Mutating a minibinder against a bacterial cupin

The target is a bacterial cupin, with the sequence: MIIRHSEEMKTILMEKMRGGTGTVTVRHLLNPDEMLGKGRLFAENILPPGASIGLHPHHGDIEAYYFVEGNGVYYNNDERFEVRPGDLTLVDDNDSHSIENTGDGVLRFIALILFTGENK

The starting design is an 80-residue minibinder: GLLFRLKIRVTENADDPDDGESTEDAILSVYRAPDGTTYVRIKGPDWTATIIYPPGQKPKEEDFDFDGKSVDAEDLKKLQ

This is the structural model for those sequences.
Amino acid sequence: MIIRHSEEMKTILMEKMRGGTGTVTVRHLLNPDEMLGKGRLFAENILPPGASIGLHPHHGDIEAYYFVEGNGVYYNNDERFEVRPGDLTLVDDNDSHSIENTGDGVLRFIALILFTGENK
Amino acid sequence: GLLFRLKIRVTENADDPDDGESTEDAILSVYRAPDGTTYVRIKGPDWTATIIYPPGQKPKEEDFDFDGKSVDAEDLKKLQ
Repeated sequence: MIIRHSEEMKTILMEKMRGGTGTVTVRHLLNPDEMLGKGRLFAENILPPGASIGLHPHHGDIEAYYFVEGNGVYYNNDERFEVRPGDLTLVDDNDSHSIENTGDGVLRFIALILFTGENK
Repeated sequence: GLLFRLKIRVTENADDPDDGESTEDAILSVYRAPDGTTYVRIKGPDWTATIIYPPGQKPKEEDFDFDGKSVDAEDLKKLQ
């Protein structure tokens, strides 16, 4: 059983995450060792204005973003999408994605990485 | 203040699987703030990650696998 208050969550500041710009705050809602080998990330990502997570591929896993605050531009490979609160994105295995904060406030989204299930 | 600093090896998984893994040197620094917060800064050649531990939380080995990067396990033993 886990209860974790927000002030106790592990936080990582990533400068130039995946070759992007600025500093991304990654706040772990679950730690990777708590995901039972089914995934490796369940986190809140916070991007200040102009920050981005650079274009990067997924191999052996998929990643969902659920957007909760702010506006941004999301790429799936070379296809561009505008995202806003309430939107969901999912990058498939062997595809690439990126996210940029194009607004003037914070861009906040929940990220979930699940393994494709080759592992038992 | 600064508690200690280590030179560590970080393995970075390739974005393109055809490129394979690469390993690079990084500097790991551990700081303790007056309120008991611990900061573990890992500075690579062109990136920096800072892991923030609230008072009472300690670094664990699994914390050092992030953003497609993994710290060498032998180097992590020096944190214990």

Every structure here is computed, and every verdict on binding comes from a prediction about the interface, not a measurement.

1. Does T48S+I52Q+D63Q make this binder stickier to the target? No, it is predicted to be far less sticky. Positions 48 and 52, on the binder's fourth strand, keep their backbone pairing with target E15 and T11, but their side chains stop packing against target E15, T11 and L13. In a binder loop, neutral Q63 loses the salt bridge to target K10. New links to target E15, a hydrogen bond from S48 and a salt bridge from binder R41, apparently cannot compensate. The starting design remains the running best.

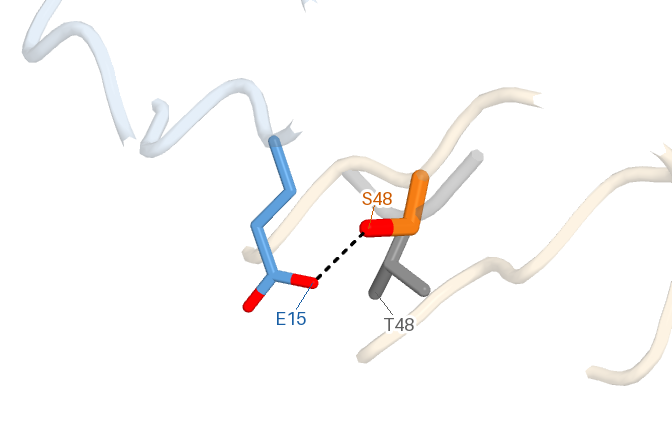
T48S beside target E15, with the old side chain gray, the new one orange and target residues blue, as in all the close-ups. Dashes in these pictures mark polar contacts in a single prediction; the discussion ignores those that don't recur across predictions.

2. Would you expect D15F+D46L+A49T to destabilise the binder–target complex? Yes, the predicted destabilisation is large. Beforehand, binder loop residue D15 forms a salt bridge with target R18 and contacts target P57 and H59, loop residue D46 grazes target K16, and A49 on the fourth strand rests against target M14. The mutant cannot be placed reliably, so its contacts are unknown. Lost charge at 15 or crowding at 49 could each contribute.

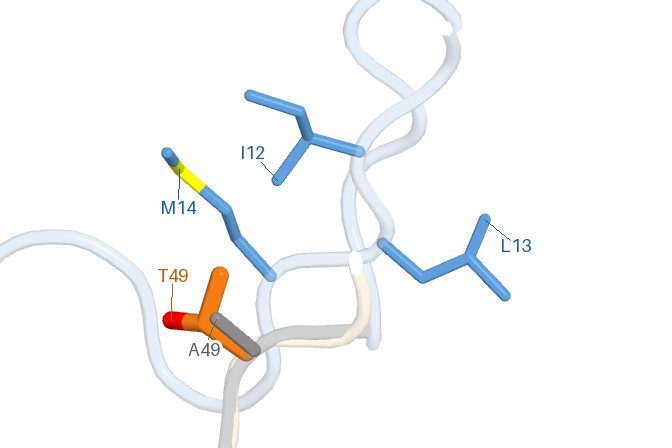
A49T with target I12, L13 and M14.

3. What does D67N do to the strength of the complex? It weakens it, according to the prediction. Binder loop residue D67 lies against target M14 and R18 and forms a salt bridge with the arginine. Asparagine is nearly the same size but uncharged, and it only brushes target M14, M17 and R18. This suggests that the charge helps hold the loop against the target.

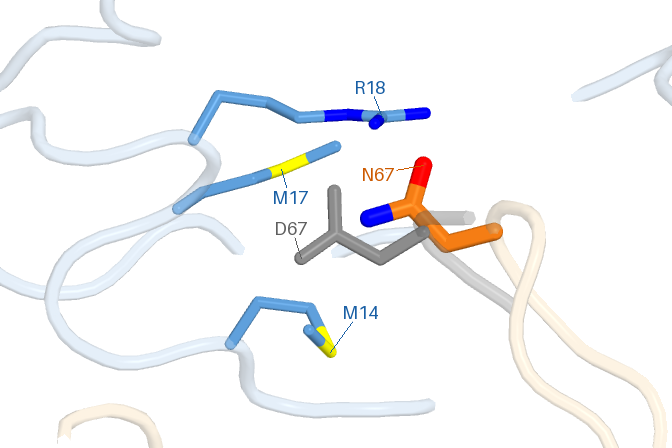
D67N with target M14, M17 and R18.

4. Does Y53Q make the binder stickier? No, it is predicted to be about equally sticky. Y53, on the binder's fourth strand, leans on target K10, whereas glutamine finds no lasting partner. Binder E62 meanwhile gains a backbone hydrogen bond to that lysine. Either the ring contributes little or the new bond offsets its loss, and the mutation is not kept.

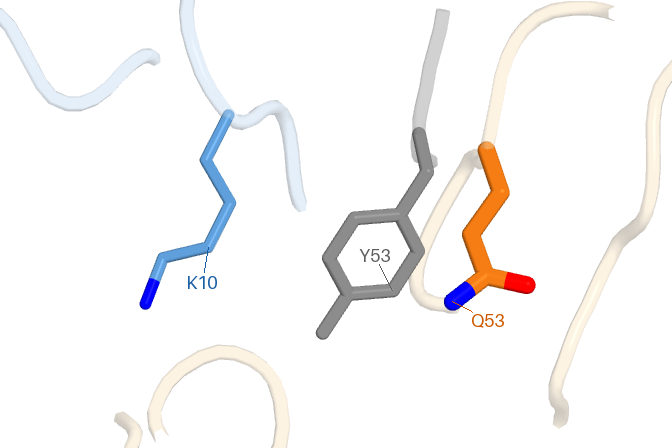
Y53Q beside target K10.

5. Would you expect D67E to destabilise the complex? No, its computed stability stays about the same. The longer glutamate preserves the salt bridge to target R18 and the contact with target M14, while its other packing shifts from target R18 to M17. Set beside D67N, this implies that charge matters more than exact length at this loop position. The running best retains D67.

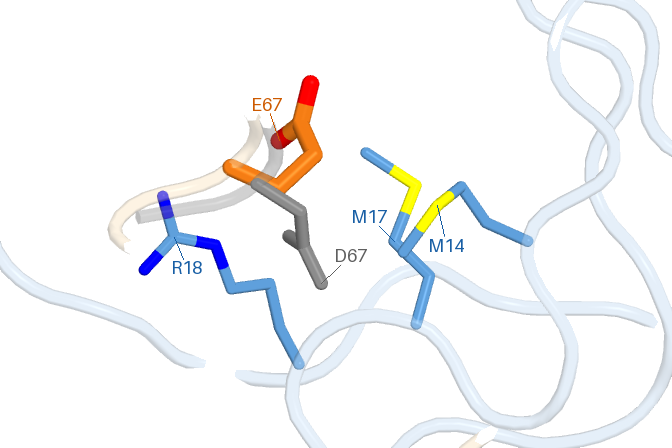
D67E with target M14, M17 and R18.

6. What does T50N+I52S+Q57Y do to the strength of the complex? It is predicted to weaken it greatly. In the running best, binder T50 and I52 pair backbone to backbone with target L13 and T11, I52 packs against both, and loop residue Q57 hydrogen-bonds to the backbone of target E8. The mutant has no trustworthy bound arrangement to inspect. Threonine and isoleucine are β-branched and favor strands, so replacing them may undermine the pairing, though Q57Y could also be responsible.

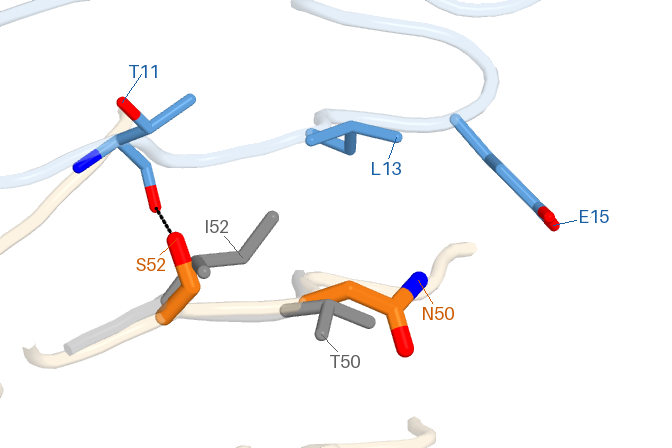
I52S and T50N with target T11, L13 and E15.

7. Does D67K make the binder stickier to the target? No, the modelled binder is much less sticky. Lysine at this loop position touches target M17 but gives up the salt bridge with target R18 and the packing against M14 and R18. The substitutions at binder position 67 fit an electrostatic explanation: beside the target's arginine, another acid is tolerated, a neutral amide costs something, and a positive charge costs more.

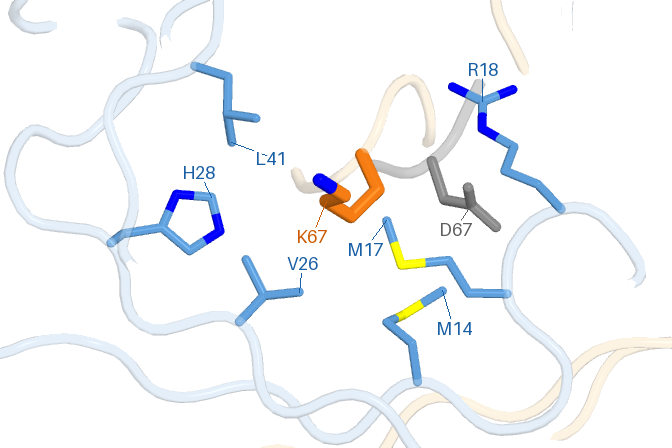
D67K among target M14, M17, R18, V26, H28 and L41.

8. Would you expect D63E to destabilise the complex? Yes, the complex is predicted to be less stable. Binder loop residue D63 both packs against target K10 and forms a salt bridge with it. Glutamate keeps the packing but loses the bridge, and a new backbone hydrogen bond from binder D67 to target R18 does not rescue the mutant. Unlike position 67, this site seems to need its acid at aspartate's shorter reach.

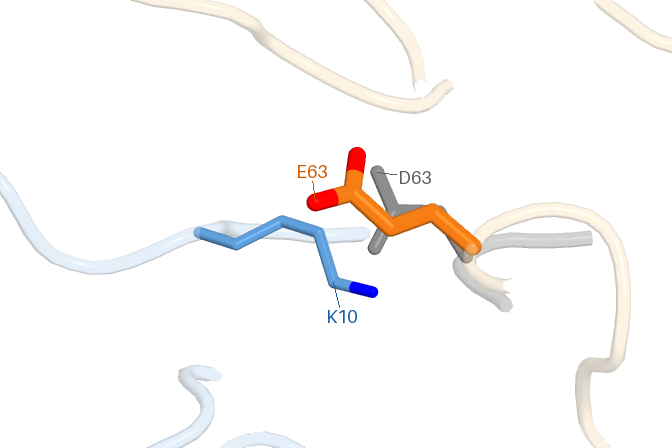
D63E beside target K10.

9. What does I52A+Q57R+E62A do to the strength of the complex? It lowers the predicted strength. On the binder's fourth strand, A52 loses isoleucine's backbone pairing with target T11 and its packing against T11 and L13. In the loop, R57 bonds to the backbone of target E7 instead of E8, while lying against E8. A62 removes an acid near target D33, and both it and binder D65 gain backbone hydrogen bonds to target K10. The loosened strand is a plausible cause, but it is not tested alone.

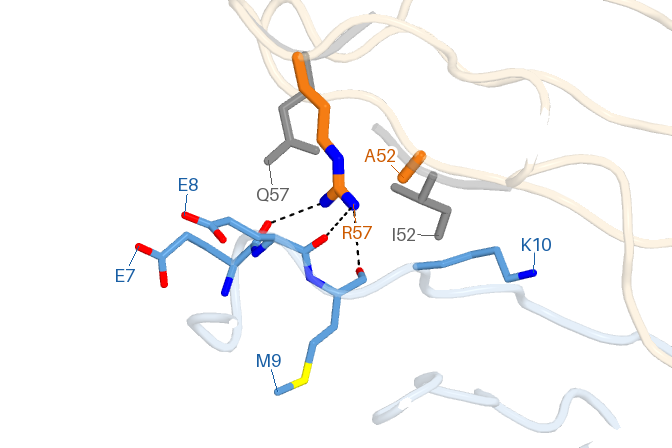
Q57R and I52A with target E7, E8, M9 and K10, the old binder laid onto the new pose.

10. Does D46S make the binder stickier? Yes, it is predicted to be stickier. The contacts do not explain why, since this loop position only skims target K16 with either side chain. Binder D67 gains a backbone hydrogen bond to target R18, but that bond also appears in the unfavorable D63E mutant. Serine may act indirectly, through the shape or charge of the loop. D46S is carried forward in the new running best.

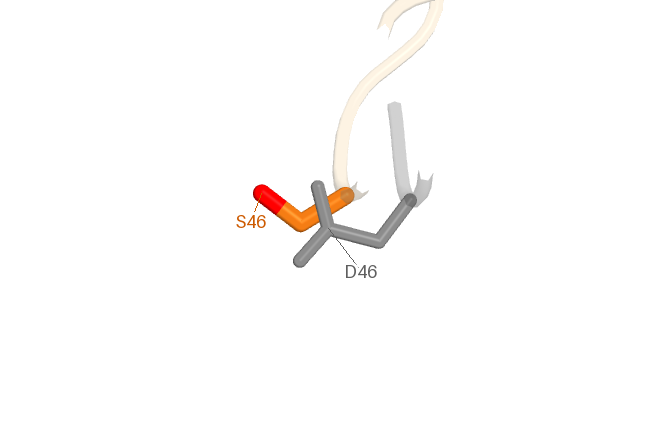
D46S, with no target residue close enough to be drawn.

11. Would you expect E62R to destabilise the complex? No, predicted stability is essentially unchanged. Binder loop residue E62 sits near another acid, target D33. Arginine replaces that pairing with salt bridges to target D33 and E34, but it also approaches the positive target R4. Attraction and repulsion may roughly cancel, and exposed salt bridges often yield little because water competes for the charges. The mutation is left behind.

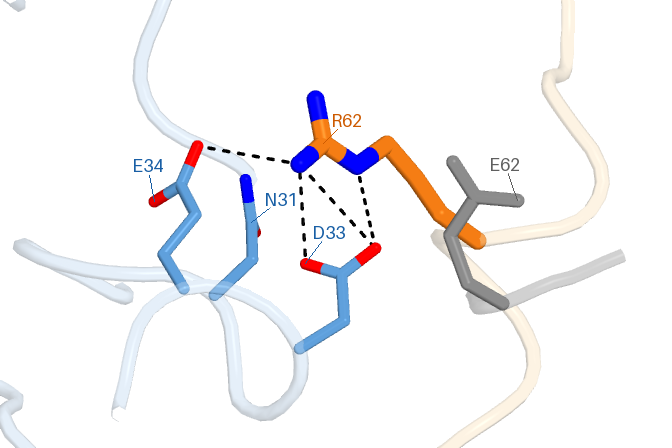
E62R with target N31, D33 and E34.

12. What does R41T+K60E+E62S do to the strength of the complex? It weakens the modelled complex. Position 41, on the binder's third strand, has no persistent target contact before or after. In the loop, E60 gains a salt bridge to target K10, and S62 removes the like charge near target D33 while scarcely touching it. Those changes look helpful, yet binder D67 loses its backbone hydrogen bond to target R18. The contacts give no clear account of the decline, and an effect within the binder's own fold is possible.

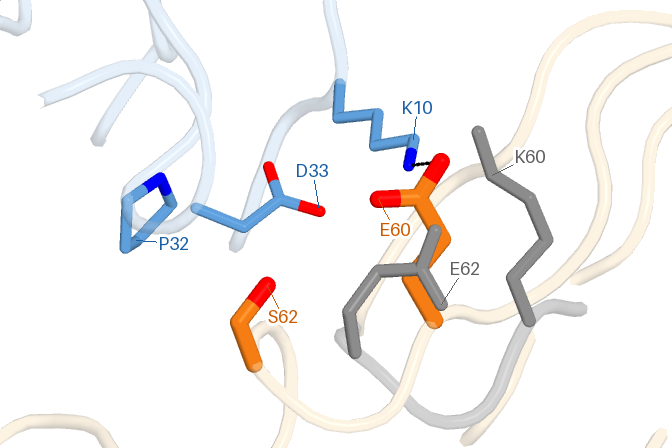
E62S and K60E with target K10, P32 and D33.

13. Does F4V+G68D+K69H make the binder stickier? No, the prediction is a less sticky binder. Binder positions 4, on the first strand, and 69, in a loop, have no stable target contact in either version. Where G68 hardly reaches the target, D68 packs against target R18 and forms a salt bridge with it. Neighbouring binder D67, however, loses its packing against target M14 and its backbone hydrogen bond to R18. The added acid may be drawing the loop out of position.

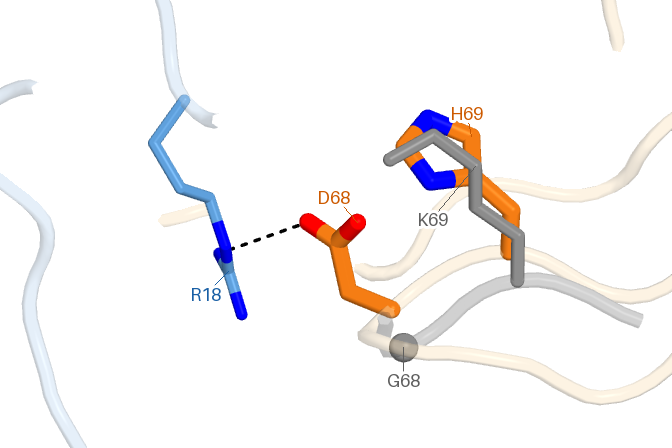
G68D and K69H beside target R18.

14. Would you expect F4V alone to destabilise the complex? No, stability is expected to stay about level. Neither phenylalanine nor valine at this first-strand position engages the target steadily. That points to G68D, K69H or the combination of mutations as the source of the previous mutant's decline. The running best keeps F4.

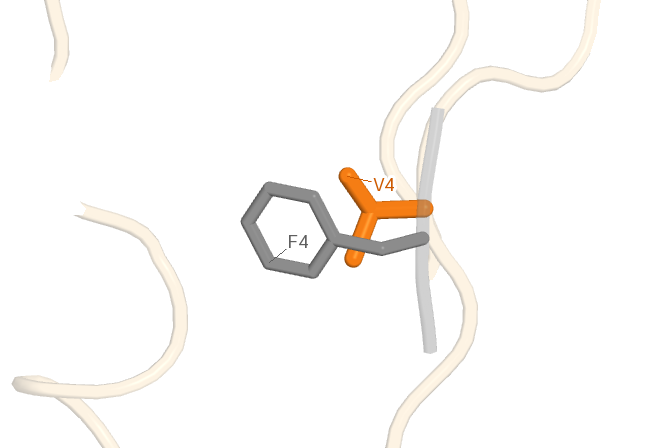
F4V, with no target residue near enough to show.

15. What does E62K+D63W+F66I do to the strength of the complex? It sharply reduces the computed strength. None of the new loop residues holds on to the target. W63 forfeits the salt bridge and packing with target K10, and I66 loses phenylalanine's hydrophobic contact with target I12 and M14. Binder D67 also loses its packing against target M14 and its bonds to R18, although binder E61 picks up a salt bridge to target K10. D63 and F66 probably help anchor this loop, but their shares cannot be separated.

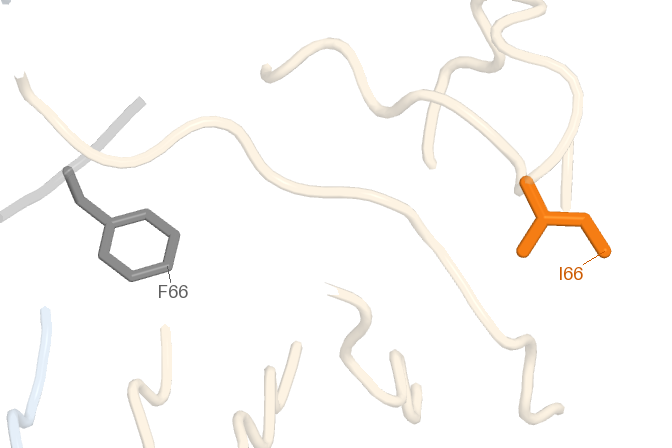
F66I, with the old binder laid onto the new pose and no target residue close enough to be drawn.

16. Does P59M+E62S+G68D make the binder stickier? Yes, the computed result is a stickier binder. Among these loop positions, 59 has no regular target contact before or after. S62 exchanges the like-charge encounter with target D33 for a hydrogen bond and close packing, a sensible role for a small hydroxyl beside an acid. D68 settles against target R40, while binder D67 keeps its hold on target M14 and R18. E62S and G68D each appear in an earlier mutant that fares worse, so the credit belongs to the combination, which joins D46S in the running best.

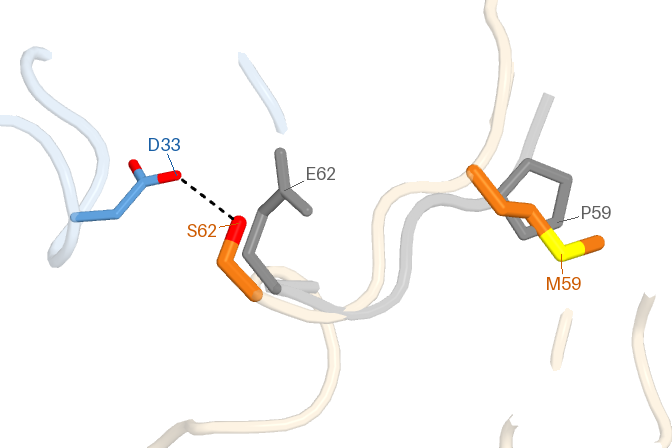
E62S and P59M with target D33.

17. Would you expect S46W+I52N+D67E to destabilise the complex? Yes, it is predicted to be severely destabilised. W46 in the binder's loop finds no steady partner. On the fourth strand, polar N52 loses the backbone pairing with target T11 and the packing against target L13. E67 keeps its salt bridge to target R18 and adds a backbone hydrogen bond to R40, but leaves M14, while binder D68 shifts from target R40 to R18. D67E alone is tolerated in the starting design, so I52N is a likelier cause, though S46W is not excluded. None of these mutations is kept.

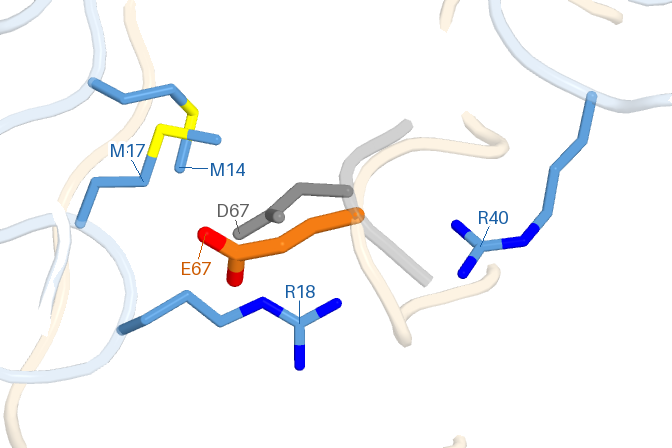
D67E with target M14, M17, R18 and R40.

The best design overall carries D46S+P59M+E62S+G68D, has a confidently modelled interface and is predicted to bind far better than the start. Its sequence is: GLLFRLKIRVTENADDPDDGESTEDAILSVYRAPDGTTYVRIKGPSWTATIIYPPGQKMKESDFDFDDKSVDAEDLKKLQ

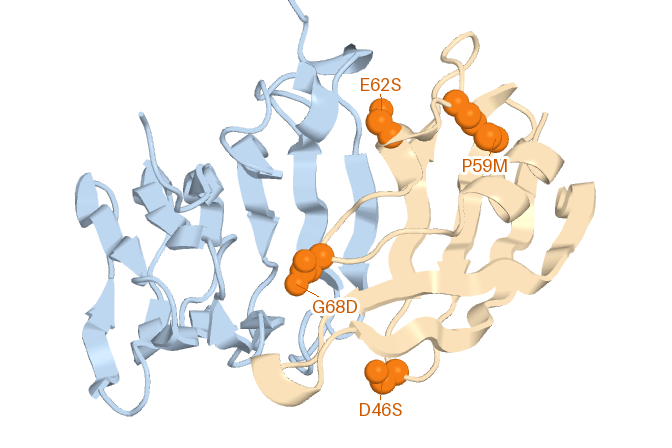
The whole final complex, with the target pale blue, the binder pale orange and the side chains that differ from the start as orange spheres.

Against this cupin, the predictions favor a binder strand whose positions 48, 50 and 52 pair backbone to backbone with target E15, L13 and T11. Nonpolar side chains accompany that pairing: binder A49 meets target M14, I51 meets target K10 and I12, I52 meets target L13, and loop residue F66 covers target I12 and M14. Binder D15 and P17 add contacts around target H59, and Q57 bonds to the backbone of target E8.

The predictions also favor well-placed acids: aspartate at binder position 63 for target K10, and aspartate or glutamate at 67 for target R18. Serine is preferred to aspartate at 46, for reasons the contacts leave open. Binder S62 beside target D33 and D68 against target R40 are favored as a set with binder M59.

They disfavor neutralising or reversing the charge at binder position 67 and lengthening the acid at 63. Every mutant that gives up binder I52 or F66 also fares worse, although always alongside other mutations. Extra salt bridges bring no dependable predicted gain, especially when existing contacts are lost along the way.